# Reading an antibody interface with FlgN

A leucine sits just behind the opening methionine of the flagellar biosynthesis protein FlgN, and both chains of our starting antibody Fv reach toward it. The rest of the site lies mostly on helices, where charged and hydrophobic side chains mingle.

Target: MLALNDILNKITEMLQTLSTILQTEQQLLIENSTTNQLNDIINKKNELLIQLKLLDEKRIKLNKQFNIQPPYIENSAIATHWQLITDKTKLLANINRDNGLIIQNRMNITQQTINYLKGLNSPAIYTNNGYQQTDVILSKRAKV

Starting design: VH: QITLKESGPTLVKPTQTLTLTCTFSGFPPTPYPTTDSWIRQPPGKALEWLASIFNSGEKLYNPSLKSRLTVTKDTSKNQVVLTMTNMDPVDTATYYCARIKSVGLAYWGQGTLVTVSS VL: DIQMTQSPSSLSTSVGDRVTITCRASQDIIDDLAWYQQKPGKAPKLLIHDADILQSGVASRFSGSGSGTDFTFTISSLQPEDVATYFCQQSLSDSLTFGQGTKLEIK

Here is the predicted structure of the unmutated complex.
Amino acid sequence: MLALNDILNKITEMLQTLSTILQTEQQLLIENSTTNQLNDIINKKNELLIQLKLLDEKRIKLNKQFNIQPPYIENSAIATHWQLITDKTKLLANINRDNGLIIQNRMNITQQTINYLKGLNSPAIYTNNGYQQTDVILSKRAKV
Amino acid sequence: QITLKESGPTLVKPTQTLTLTCTFSGFPPTPYPTTDSWIRQPPGKALEWLASIFNSGEKLYNPSLKSRLTVTKDTSKNQVVLTMTNMDPVDTATYYCARIKSVGLAYWGQGTLVTVSS
Amino acid sequence: DIQMTQSPSSLSTSVGDRVTITCRASQDIIDDLAWYQQKPGKAPKLLIHDADILQSGVASRFSGSGSGTDFTFTISSLQPEDVATYFCQQSLSDSLTFGQGTKLEIK
């Protein structure tokens, strides 16, 4: 199945790129790098996730057109390739979740510092609301 | 340097069997299976796909020629071999090997002209 | 087999002109279409894959569009080195098929 093999090869290449992006994101978080550098890598990540989604939709359309479905056991090379993609996706999803938690923790620490400083002048509680999140990014990370 | 090179006879008599070898060199390792193809082009005519072989050894053949074609792969020699039986003058063509990247045949050999004549 | 029909079969035009070549598939091939350039005595050269993605190292004057059954190849401004035969190829099925080609010449 040439078309299916091509889709799986493209997914594999994009997963390798995603791995590099996630490692760069993690390094930027460890180095406490500027907001601009972090925003740039997050934008690259989101663009890649959109491309992966479109490619997976093409795989599903191909599956319906030719009445095939994962794990593609009728072709051992395809089935092996699909298993590698599945394993890699699980690994990268865990890394993405970990990076998302680091981002959320940085935002929480910033809000706690603001609350502490305001508490020196008057008691105020911001824990129920009043901190910013990149929740759009976090929700998209969880789905990869 | 990435190269593909076809080798084999340039003149074959009718009814004989053609054997062509494609030798690959300079390709970097890849995390996914490769697919290699044989394509022919009669003089002044369109390209015709003959066969493909996956790195795993799985094979696809042009249905109209399937009974005459065999493709094999020798990974130790970086070679793909095409065998085509019962050659006829209409099979006179330039024969290419190629490697698939994406939906397209990104890497081509120079081609070898095979003439089928008595 | 999925049949690929190209139009026109030949085309003669001037340097700097816009060139358009079409390719029609006998059934839905999604975007699994490639465009090739072939000069006499040479192997084909991949220009465009996945209908509209330019192959690395290919000049930006080449472009492709379309999906499903109708596809278009465009040269925005014809150059003298673009004299060649151009053809499309589908790979959605496990039986690769090529268009018959379009011979492009300069007046």

All structures and binding effects here are computed, not measured. Binder residues carry VH or VL and are numbered sequentially along each chain; all other residues are FlgN's. Each step is compared with the reference, the best design so far.

## Around the target's N-terminus

What is VL D94F likely to do to binding? Likely diminish it greatly, the prediction says. VL Asp94, in CDR-L3, rests against Met1 and hydrogen-bonds to the backbone of Leu2. Phenylalanine's side chain cannot make that bond, which may be why the variant has no reliable placement on the target.

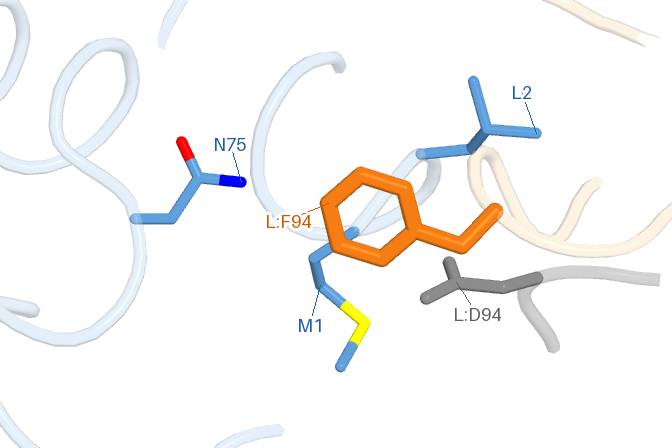
VL D94F laid onto the earlier design's pose, with the old side chain gray, the new one orange, and target Met1, Leu2 and Asn75 blue. The close-ups each come from a single predicted structure, whose polar contacts are dashed; the discussion ignores those that don't recur across predictions.

Would VH F54L set this binder back? No, the predicted result is more like standing still. In CDR-H2, leucine keeps the ring's contacts with Leu2 and Asn5 but gives up Met1. Elsewhere, VH Glu58 picks up Met1 and VH Asn55 hydrogen-bonds to Asn5, while the losses include the salt bridge from VL Asp28 to Lys61. These shifts may cancel, and the reference stays.

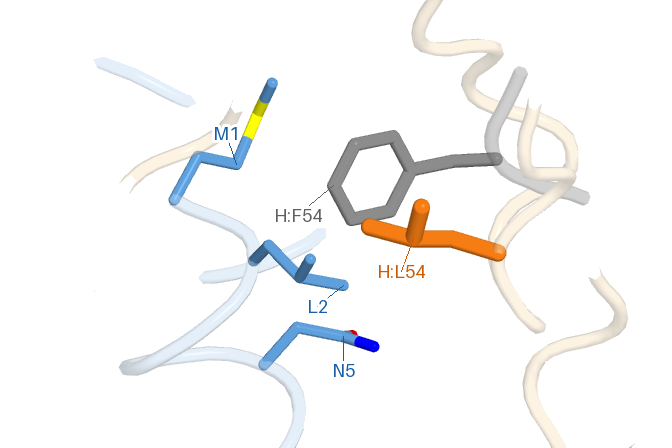
VH F54L beside target Met1, Leu2 and Asn5.

## The light-chain loops and the helical surface

Would the VL D28W variant bind less well than the reference? Yes, it is predicted to. VL Asp28, in CDR-L1, pairs with Lys61 and has a backbone hydrogen bond with Gln65. The tryptophan variant cannot be positioned with confidence, so lost charge and added bulk both remain possible causes.

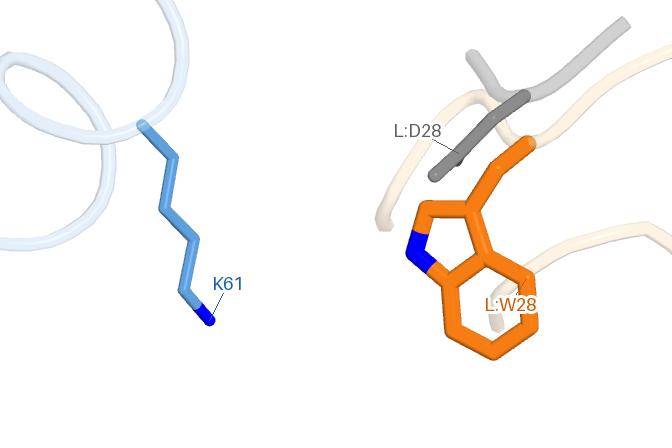
VL D28W with target Lys61.

What should we expect from VL L92S? A steep fall in predicted binding. VL Leu92, in CDR-L3, lies against hydrophobic Leu62 and Phe66. Small, polar serine is probably poor cover for that patch, though the resulting complex is too uncertain to inspect.

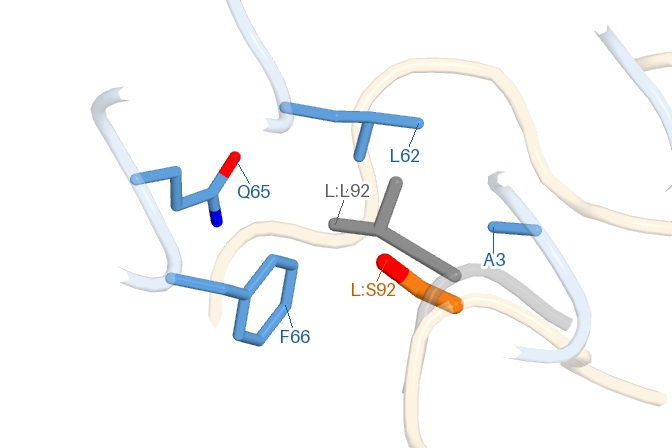
VL L92S among target Ala3, Leu62, Gln65 and Phe66.

## The heavy chain along the first helix

Would VH T35R be a move backward? Yes, modelled binding worsens sharply. VH Thr35, in CDR-H1, touches Leu2 and hydrogen-bonds to Asn5. With arginine no dependable arrangement emerges, suggesting that a long, charged side chain does not fit here.

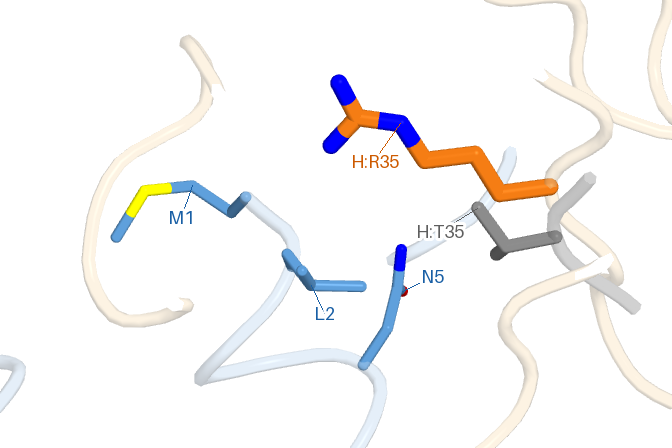
VH T35R near target Met1, Leu2 and Asn5.

Would VH Y32L+V103T bind less well than the reference? No, it is predicted to bind better. VH Tyr32 lies against Thr12 and Glu13, whereas leucine meets Asn9 and Glu13. In CDR-H3, VH Val103 has a backbone hydrogen bond with Asp6, and threonine nestles against that residue. The fit along the helix may improve, but we cannot credit either edit alone. Both enter the reference.

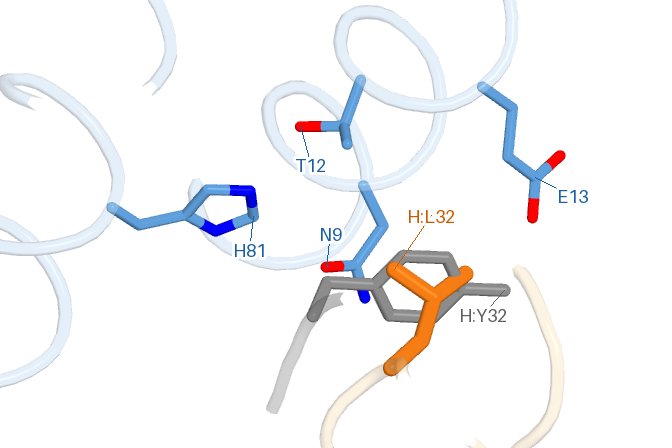
VH Y32L with target Asn9, Thr12, Glu13 and His81.

## CDR-L3 and the first loop of each chain

What is VL L92Y likely to do? Weaken predicted binding severely. Tyrosine replaces the leucine beside Leu62 and Phe66, and the binding geometry becomes uncertain. Since serine also fares badly, this position seems to want a hydrophobic side chain of moderate size.

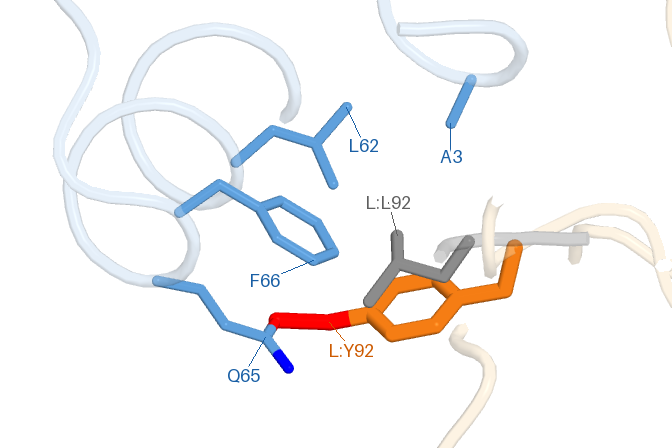
VL L92Y among target Ala3, Leu62, Gln65 and Phe66.

Would VH P31K lose us ground? No, computed binding stays about level. Neither proline nor lysine keeps a consistent contact with FlgN from this CDR-H1 position, which may explain the indifference. The reference keeps proline.

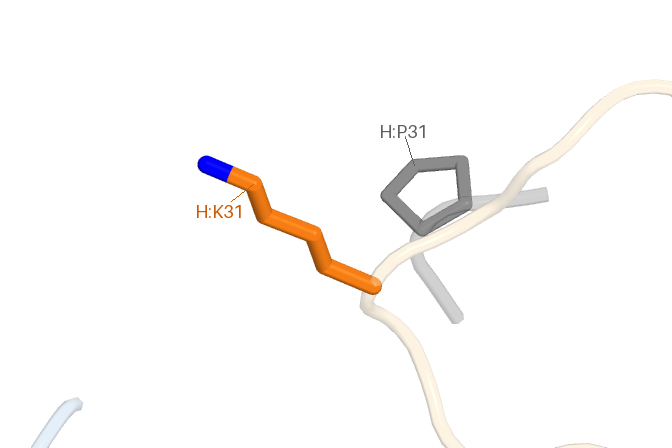
VH P31K, with no target residue close enough to be drawn.

Would VL I30V+D94G hold the target less well than the reference? Yes, far less well in the prediction. The pair shortens VL Ile30, which leans on Lys58 and Lys61, and removes the VL Asp94 side chain that hydrogen-bonds to the backbone of Met1 and Leu2. No trustworthy complex results. The earlier VL D94F result casts suspicion on losing the aspartate, but this step cannot divide the blame.

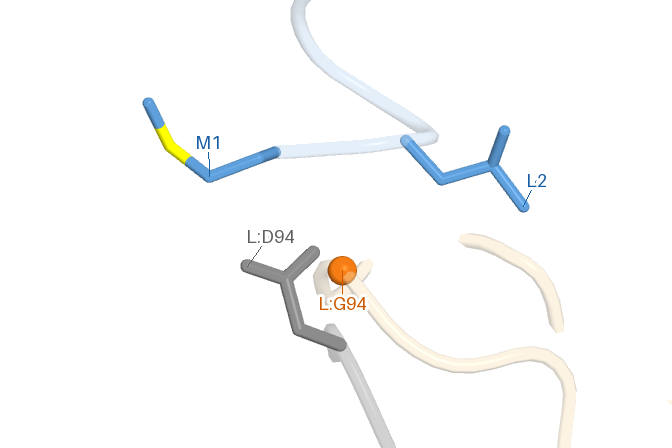
VL D94G beside target Met1 and Leu2.

## Where CDR-L1 and CDR-H1 meet the helices

What is VL D32F likely to do to binding? Likely enhance it, by the computed result. VL Asp32 forms a salt bridge with Lys58, but in the starting design it also sits near the like charge of Asp6. Phenylalanine instead contacts Ala3, Ile7, Lys58 and Leu62. Nearby, VL Ile30 gains Leu62 and Gln65, while VL Leu92 lets go of Leu62. Covering this largely nonpolar surface appears to be worth more than the salt bridge, and the edit is carried forward.

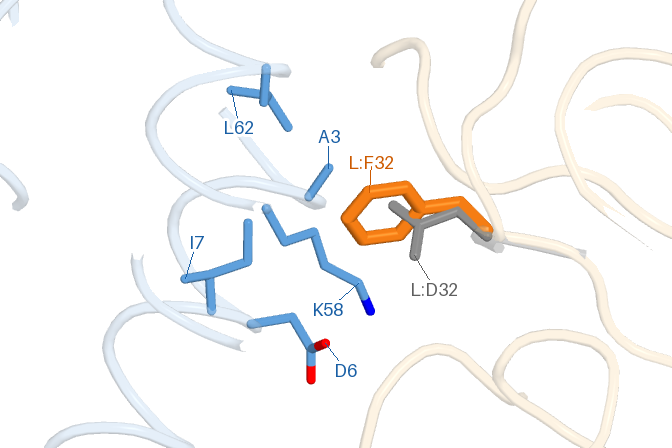
VL D32F among target Ala3, Asp6, Ile7, Lys58 and Leu62.

Would VH P33I be a setback? No, a predicted advance. In the reference, VH Pro33 only grazes Asn9. Isoleucine settles against Asn5, Ala77 and His81 and makes backbone hydrogen bonds with Asn5 and Asn9. Replacing proline frees a backbone NH and relaxes the loop's geometry, which may permit this fit. Some contacts go, including a hydrogen bond from VH Ser102 to Lys10, yet the edit joins the reference.

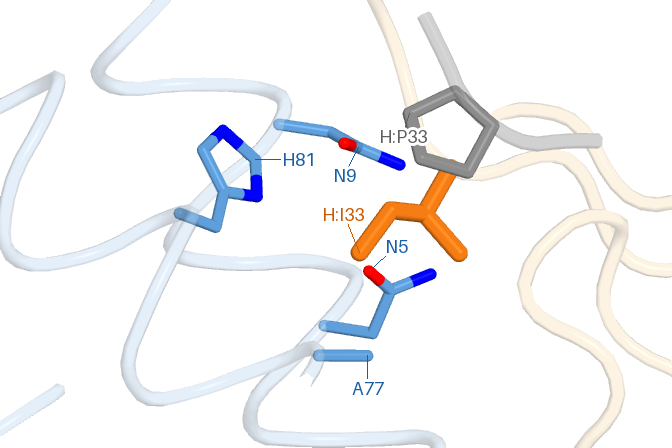
VH P33I with target Asn5, Asn9, Ala77 and His81.

Would the VL I30A variant bind less well than the reference? Yes, its modelled binding is weaker. VL Ile30 now rests on Lys61, whereas alanine makes no lasting contact, presumably for lack of reach. VL Asp28 also loses its backbone hydrogen bond with Gln65, and a new contact between VH Ser56 and Ala77 apparently does not compensate.

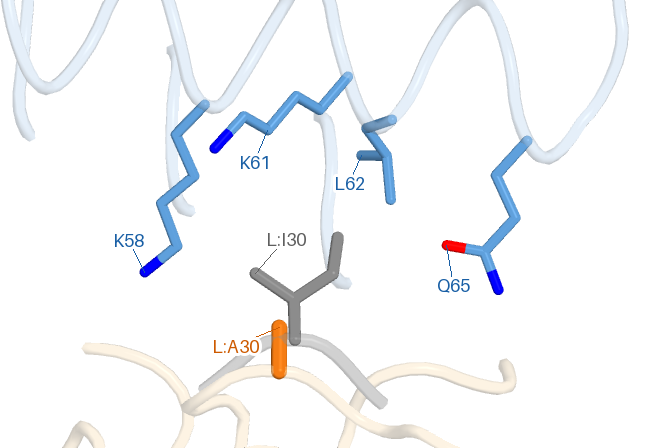
VL I30A near target Lys58, Lys61, Leu62 and Gln65.

How is VL D31W likely to affect binding? It is expected to diminish it. VL Asp31 both touches Lys58 and forms a salt bridge with it, and tryptophan keeps only the touch. VL Asp50 loses its own bridge to that lysine, and VL Phe32 trades Lys58 for Leu62. Unlike its neighbor at VL position 32, this aspartate seems worth keeping for its charge.

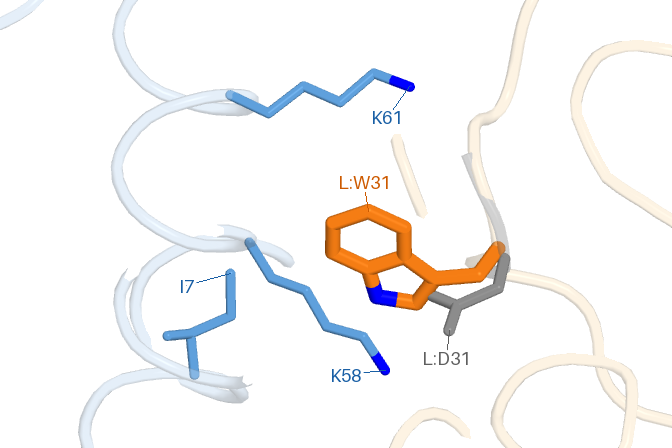
VL D31W with target Ile7, Lys58 and Lys61.

Would VH L32S take the binder backward? Yes, predicted binding worsens. VH Leu32 now spans Asn9, Thr12 and Glu13, while serine merely brushes Asn9. Tyrosine and leucine both reach along this helix, and serine is probably too short to do so. The leucine stays.

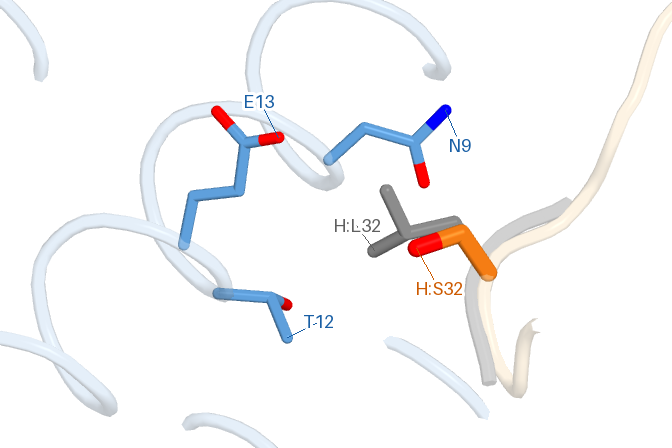
VH L32S beside target Asn9, Thr12 and Glu13.

## The interface as a whole

The best design combines VH Y32L+P33I+V103T with VL D32F. It is predicted to bind far better than the start, with moderate confidence in its modelled interface.

Final design: VH: QITLKESGPTLVKPTQTLTLTCTFSGFPPTPLITTDSWIRQPPGKALEWLASIFNSGEKLYNPSLKSRLTVTKDTSKNQVVLTMTNMDPVDTATYYCARIKSTGLAYWGQGTLVTVSS VL: DIQMTQSPSSLSTSVGDRVTITCRASQDIIDFLAWYQQKPGKAPKLLIHDADILQSGVASRFSGSGSGTDFTFTISSLQPEDVATYFCQQSLSDSLTFGQGTKLEIK

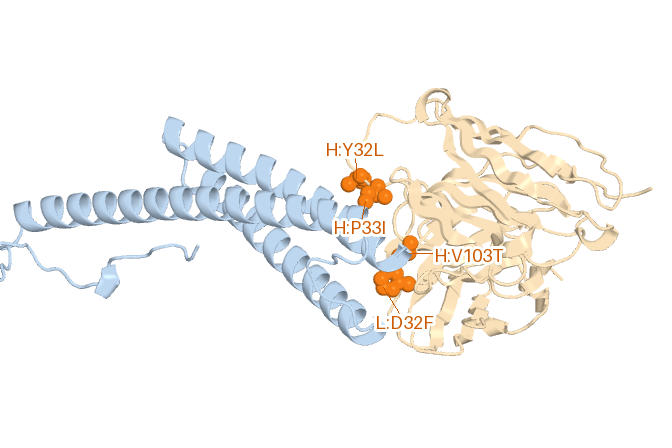
The whole final complex, with the target pale blue, the binder pale orange, and side chains that differ from the start as orange spheres.

So what does FlgN want from a binder? Around Met1 and Leu2, the predictions favor aspartate at VL 94 to hydrogen-bond with the backbone, compact threonine at VH 35, and either phenylalanine or leucine at VH 54. Along the first helix, they favor aliphatic side chains with some reach, VH Leu32 and VH Ile33. VH Thr103 accompanies them, though its separate value is untested.

Around Lys58, they favor a division of labor: VL Phe32 covers nonpolar surface while VL Asp31 supplies negative charge. Farther along, they favor keeping VL Ile30 against Lys61, VL Asp28 by Gln65 and VL Leu92 against Phe66. They argue against aromatic replacements at VL 28, 31, 92 and 94, arginine at VH 35, and very small side chains at VH 32, VL 30 and VL 92.